# A nanobody against Immunity protein 26

A loop tryptophan is the most distinctive residue at this site on Immunity protein 26, from Bacteroidota. All structures here were computed, and each effect on binding comes from calculation rather than experiment.

Target: MKLRIGDIFTIPVSEEKTGFGQIVKIPNKNNFIIIVYENIYSGRDWPSLEEVVKDKILFLGYTMDALLYHKFWKIIGNVFPDLSKIKFPYYKLGTFPNAMIVNYKGEKVKTISKLEFDKLQYETVVAPVRYENALKAYYKLSEWREDYDNLLYSKTLESIQVVEGK

Starting nanobody: QVQLVESGGGLVQAGDSLRLSCAASGRTSDLYRMGWFRQAPGKERERVASIWWLTGDTDYADSVKGRFTISRDNAKRTLYLQMNTLKPEDTAVYYCAAASGRSGTYWGQGTQVTVSS

Co-folded model of the target and the binder:
Amino acid sequence: MKLRIGDIFTIPVSEEKTGFGQIVKIPNKNNFIIIVYENIYSGRDWPSLEEVVKDKILFLGYTMDALLYHKFWKIIGNVFPDLSKIKFPYYKLGTFPNAMIVNYKGEKVKTISKLEFDKLQYETVVAPVRYENALKAYYKLSEWREDYDNLLYSKTLESIQVVEGK
Amino acid sequence: QVQLVESGGGLVQAGDSLRLSCAASGRTSDLYRMGWFRQAPGKERERVASIWWLTGDTDYADSVKGRFTISRDNAKRTLYLQMNTLKPEDTAVYYCAAASGRSGTYWGQGTQVTVSS
């Protein structure tokens, strides 16, 4: 399957409601970074793709292509993402005191303090079904689970505050 | 701009079949979904069936599964709805709809289908 940065895809939420996601980075051939947008749309309300990408970012993180490959998530078009408006997470790598801070590509940013180490997360490549289930849980179609917390875009923003002091 | 023109509606008896057509013209290259909606008097408009344009996958409302078939002819830019085993509750104005990546949803003017018992 050939995936492109900017590909917009459907995320089924219920028989009558559809969410949307977008591929925003492809750092390597095996996994990629997606956004899941917050809004879901009824069967009567088919948005333009520019409307979709202006919505609030709900989730951001790494995934693999399983649901796209099997077409449970349908690619429906491409809009180049506005990377100036999208923040990407910092992660920790290794074990303290020999750990480091890396950017989303795995490139070393700096050595890590104990405070930063305790606050930052390790990178995780998350199965796409977890993003789908988290979106359903966000809209109260199932219980929210703690392993959905790390998908939230607010966790990306926290990592930036930890590393950059913003 | 996309223009949608429906045809094929009419008055039929319960159990009959009817085929609706929707001709699409204008800037159709960025359509990602087309489908049929219907609105009966006093009811909200509901999705009947749709096709996802890039994948060809179809979906149907539960009330029409097994009786209605959506299809397309890409060369003619035409969407079809084959309606078999029609029931009085299928009576409605049927609308063709298309979702554009650029503009959102376009609607046709609708075609009346009336199914008498």

Numbering runs sequentially along each chain rather than by an antibody scheme. The tryptophan, target W46, initially lay against binder R33, F37, S50, A97 and A99. Each candidate carried mutations in the binder and was compared with the baseline, the best design up to that point.

## D57→Y and R102→D

Engineered into the starting design, these mutations greatly loosened predicted binding. D57 in CDR2 had formed a salt bridge with target K74, which tyrosine cannot do, while R102 in CDR3 had only grazed target S48. No reliable pose emerged, leaving the cause uncertain.

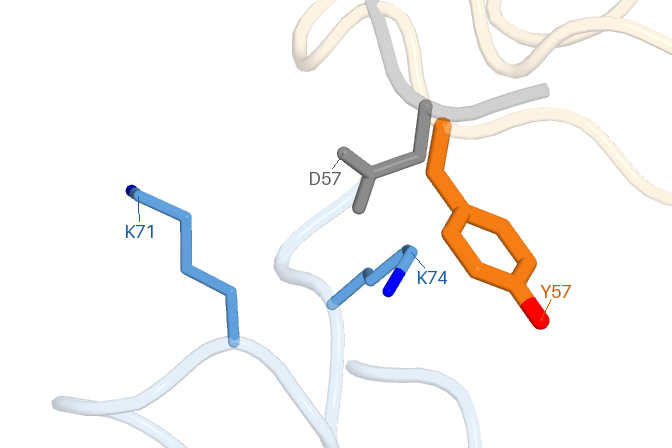
D57→Y with target K71 and K74, showing the old side chain in gray, the new in orange and target residues in blue. Here and below, any dashes link polar atoms that lie close in one sampled model; the text goes by what most predictions agree on, which may be fewer bonds.

## G101→H

G101→H improved predicted binding and was carried forward. The CDR3 glycine had made a backbone hydrogen bond with target L49. Histidine kept it, added another with target E50 and rested against L49, while binder S100 and T105 gained backbone bonds with target L49 and W46. This closer pairing of backbones probably outweighed the losses, including the salt bridge from binder D57 to target K74.

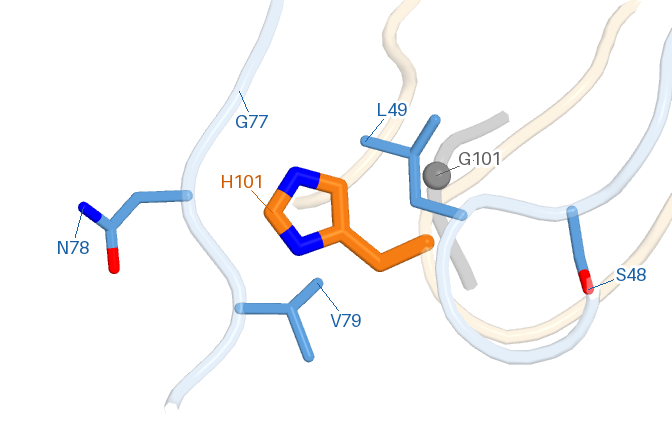
G101→H with target S48, L49 and V79.

## H101→V and R102→S

After these mutations, the binder was predicted to hold the target more tightly, and it became the baseline. Valine retained the backbone bonds with target L49 and E50 and the contact with L49. Serine largely gave up arginine's contact with E50. Binder D57 regained its salt bridge with target K74, which may have helped, though neither mutation could be credited alone.

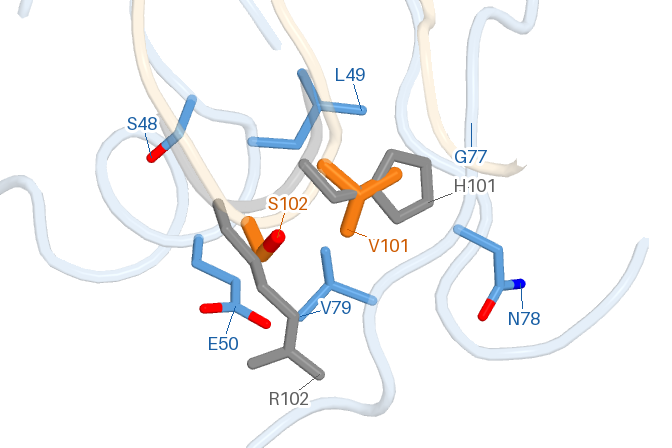
H101→V and R102→S with target S48, L49 and E50.

## L54→F and D57→R

This CDR2 pair likely made a much poorer binder, with no dependable pose. L54 had lain against target I75 and I76, and D57 had paired with target K74. Arginine would put a positive charge beside that lysine, a plausible penalty, although the bulkier phenylalanine could also have contributed.

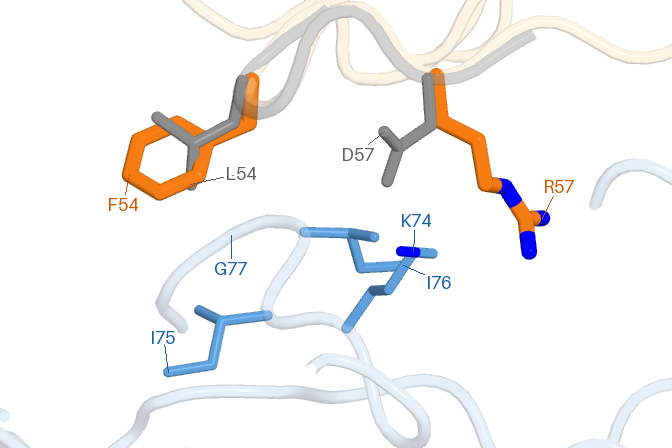
L54→F and D57→R with target K74, I75 and I76.

## Y32→F and L54→A

Together, these mutations sharply loosened modelled binding, and the binder could not be placed with confidence. Y32 in CDR1 had hydrogen-bonded to the backbone of target P47 and nestled against P47, L49 and I76. Phenylalanine lacks the hydroxyl, and alanine offers little of leucine's reach toward target I75 and I76. Either loss could have mattered.

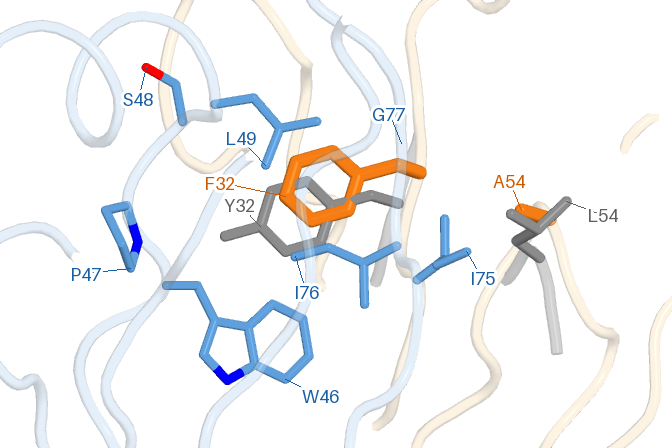
Y32→F and L54→A with target P47, L49, I75 and I76.

## A98→D and S103→H

These CDR3 mutations greatly weakened predicted binding and left no trustworthy pose. A98 had only brushed target W46, and S103 target S48, so lost contacts explained little. Aspartate at the base of the loop may have disturbed its shape.

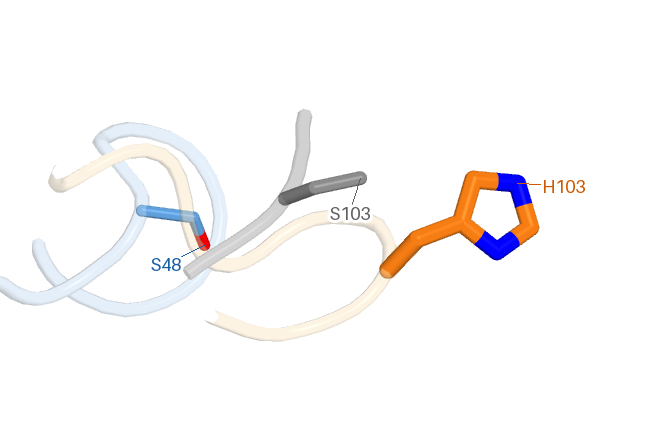
S103→H laid onto the earlier design's pose, with target S48.

## A97→F and T105→R

With this pair, the binder was expected to hold on far more loosely than the baseline. A97 had sat against target W46, and T105 had hydrogen-bonded to that residue's backbone. The much larger replacements may have crowded the tryptophan, but no credible pose was available to confirm this.

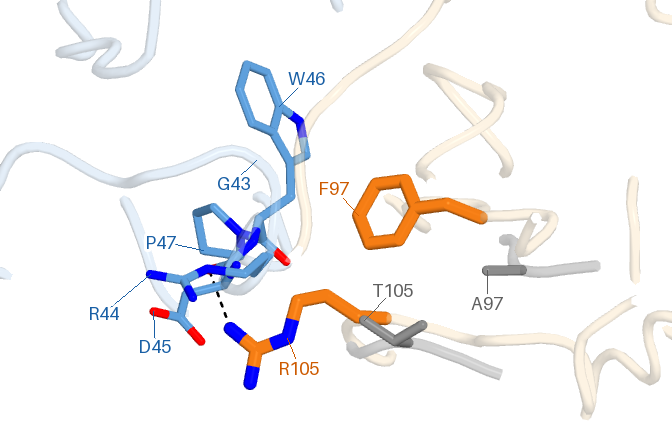
A97→F and T105→R with target R44, W46 and P47.

## Y32→N and L54→Y

This candidate was likely a far poorer binder than the baseline. Asparagine still touched target L49 but traded the hydrogen bond with target P47 for one with the I76 backbone. Y54 spread along target I75 to N78 and hydrogen-bonded to target D7. Meanwhile, binder W52 left target T10, and binder D57 switched from target K74 to K71. The new contacts apparently did not compensate for the old.

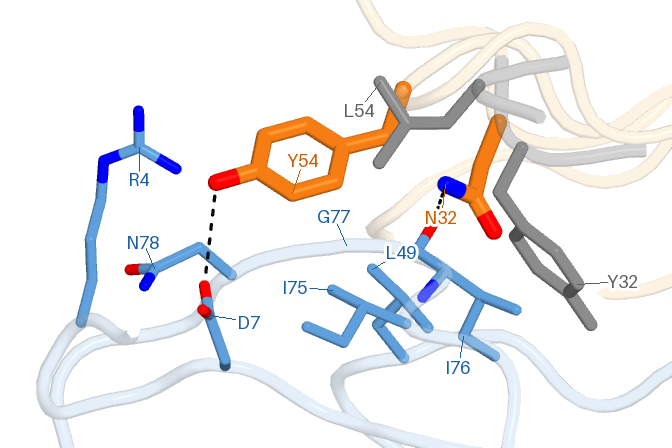
Y32→N and L54→Y with target D7, L49, I76 and N78.

## Y32→R and A99→L

Introduced into the baseline, these mutations severely loosened computed binding, and no convincing pose remained. Arginine put a charge where tyrosine had met nonpolar target P47, L49 and I76. Leucine added bulk where A99 had touched target W46. Either could have spoiled the fit.

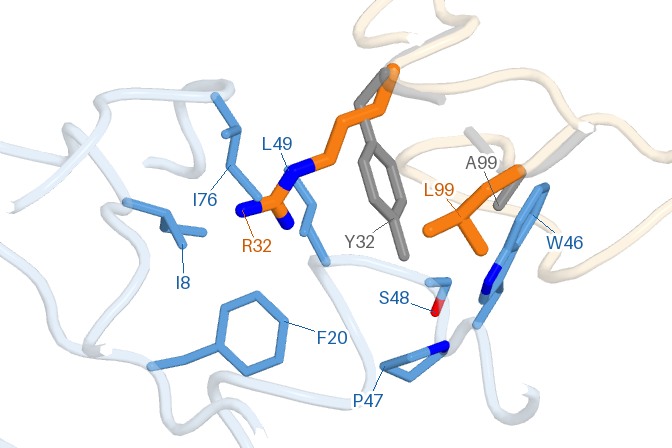
Y32→R and A99→L laid onto the earlier design's pose, with target W46, P47, L49 and I76.

## L54→N and S100→W

This pair weakened predicted binding. Asparagine kept leucine's contact with target I76 but lost I75, and its polar amide may have suited that surface less well. Tryptophan, like serine before it, only skimmed target P47, S48 and L49.

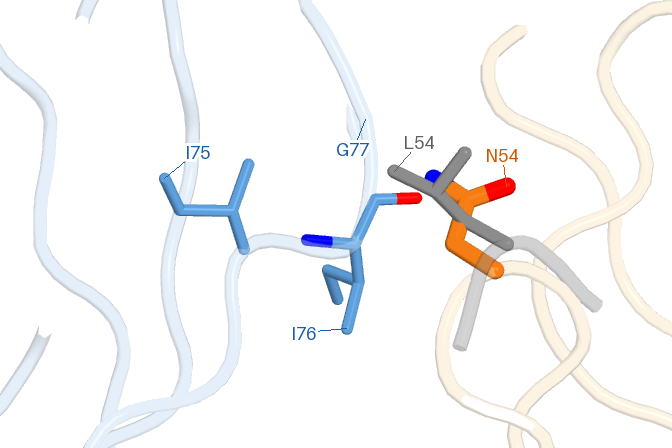
L54→N with target I75, I76 and G77.

## S100→Y and T105→D

After these mutations, the modelled hold on the target was much looser. Y100 made only glancing contact with target S48 and L49. D105 lost threonine's hydrogen bond to the backbone of target W46 and scarcely reached that residue. The missing bond, and a charge near the tryptophan, were plausible causes.

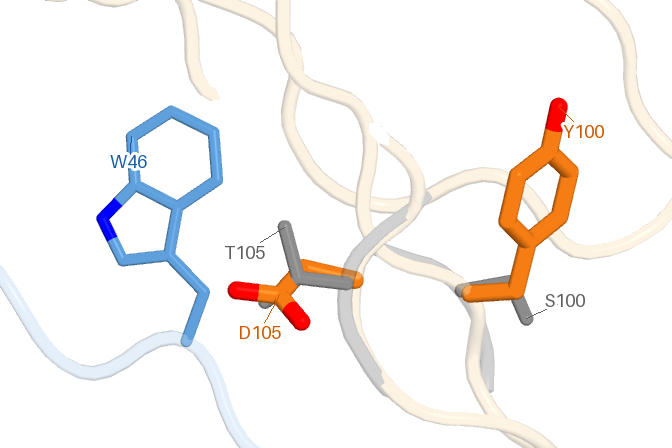
S100→Y and T105→D with target W46.

## A98→M and V101→E

This combination likely gave a much poorer binder. The pose shifted, and neither new residue kept steady contact with the target. Valine's backbone bonds with target L49 and E50 vanished, as did binder Y32's contact with target P47. Glutamate may have been repelled by E50, or methionine, replacing an alanine that just grazed target W46, may have distorted CDR3.

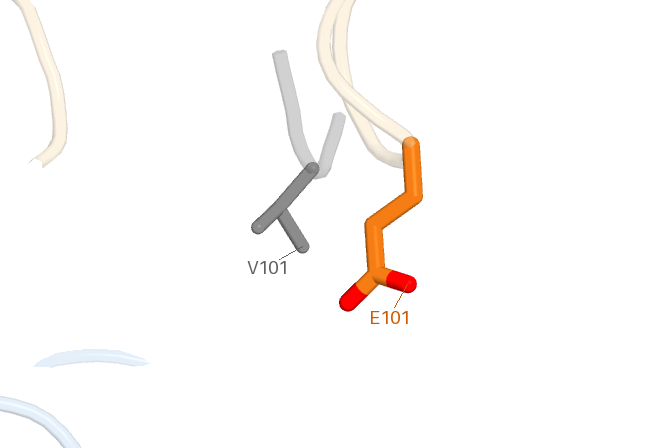
V101→E with the old binder laid onto the new pose and no target residue close enough to draw.

## G35→P

On its own, G35→P drastically loosened predicted binding, leaving the pose unresolved. This glycine at the end of CDR1 had made only faint contact with target W46. Proline restricts the backbone and removes its amide hydrogen, so it may have deformed the strand beneath the tryptophan.

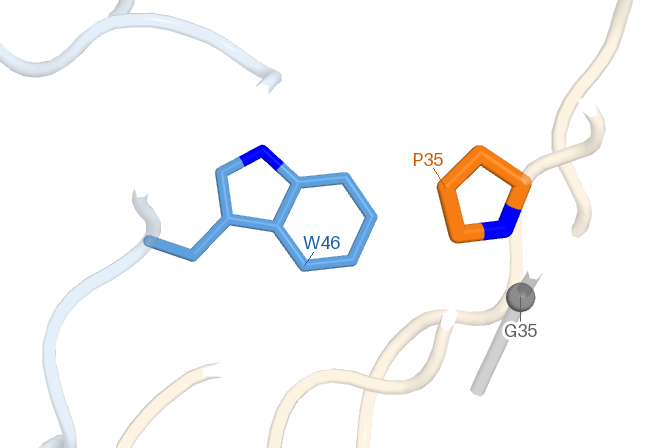
G35→P with target W46.

## R33→I and T105→A

These mutations improved predicted binding and were carried forward. Isoleucine in CDR1 kept arginine's contact with target W46, without the charge. Alanine lay against W46 and bonded to it backbone to backbone, where threonine had also hydrogen-bonded. Binder W52 gained contact with target K74, while binder L54 lost target I75. A less polar setting probably suited the tryptophan, though the mutations were not tested separately.

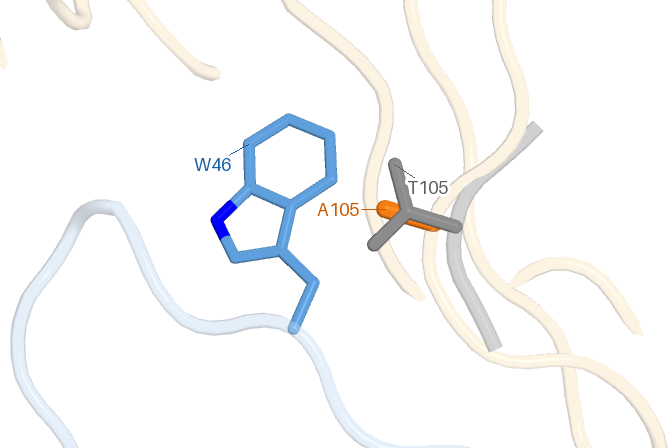
T105→A with target W46.

## L31→W and Y32→L

With this CDR1 pair, the binder was predicted to hold on far more loosely, and its placement was uncertain. L31 had made no lasting target contact. Leucine at position 32 could neither supply tyrosine's hydrogen bond to target P47 nor match its flat ring against target L49 and I76, although the added tryptophan may also have interfered.

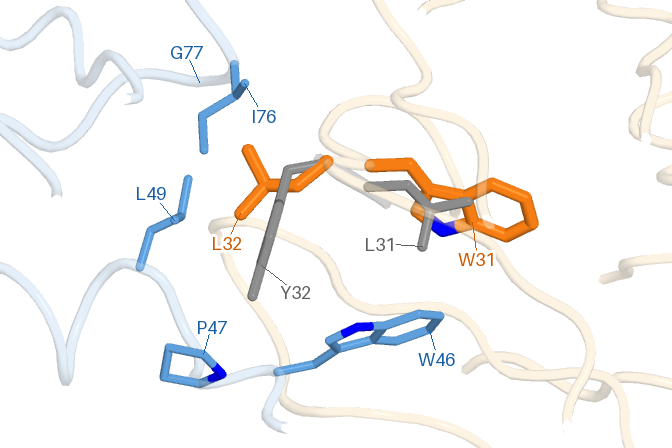
L31→W and Y32→L laid onto the earlier design's pose, with target P47, L49 and I76.

## L54→Y and V101→I

This candidate was likely a poorer binder than the baseline. Tyrosine added target I75 to leucine's contact with I76. Isoleucine preserved valine's backbone bonds with target L49 and E50 and its contact with E50. The contacts did not explain the decline.

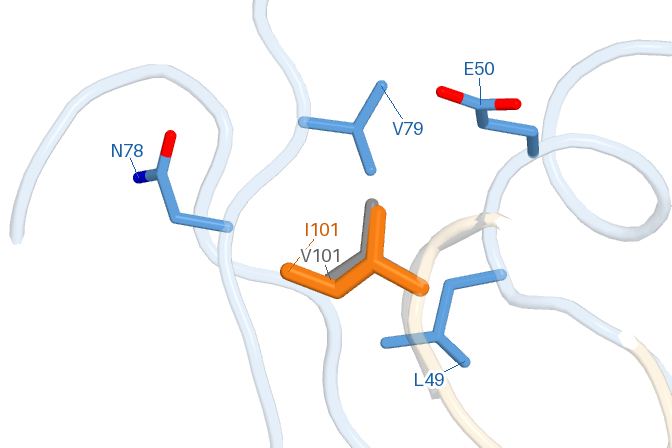
L54→Y and V101→I with target L49, E50 and V79.

## The resulting design

The best design carried R33→I, G101→V (by way of histidine), R102→S and T105→A. It was predicted to bind far better than the start, with a confidently modelled interface.

Final nanobody: QVQLVESGGGLVQAGDSLRLSCAASGRTSDLYIMGWFRQAPGKERERVASIWWLTGDTDYADSVKGRFTISRDNAKRTLYLQMNTLKPEDTAVYYCAAASVSSGAYWGQGTQVTVSS

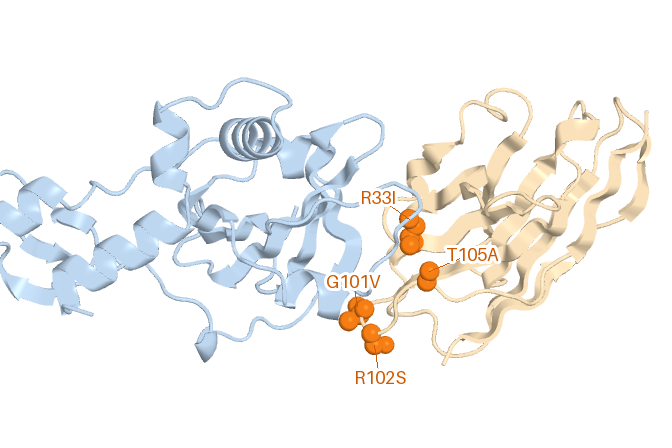
The final complex, with the target pale blue, the binder pale orange and side chains that differ from the start as orange spheres.

## What the target wants

The predictions favored a compact, largely nonpolar cradle for target W46, formed by binder I33, F37, S50, A97, A99 and A105. They also favored CDR3 backbone bonds from binder A105 to target W46, from S100 to target L49, and from V101 to target L49 and E50. Both histidine and valine at position 101 beat glycine.

The predictions also favored keeping binder Y32, with its hydroxyl and ring, against target P47, L49 and I76. In CDR2, they favored aromatic W52 across target T10, K74 and I76, aliphatic L54 on I76, and acidic D57 beside K74, although the final model lacked that salt bridge.

Candidates fared worse in the predictions when they replaced binder Y32, L54 or D57, enlarged positions 97 to 100, placed charges at 101 or 105, or introduced proline at 35. Apart from the proline, these mutations came in pairs, so their individual effects remained inferences.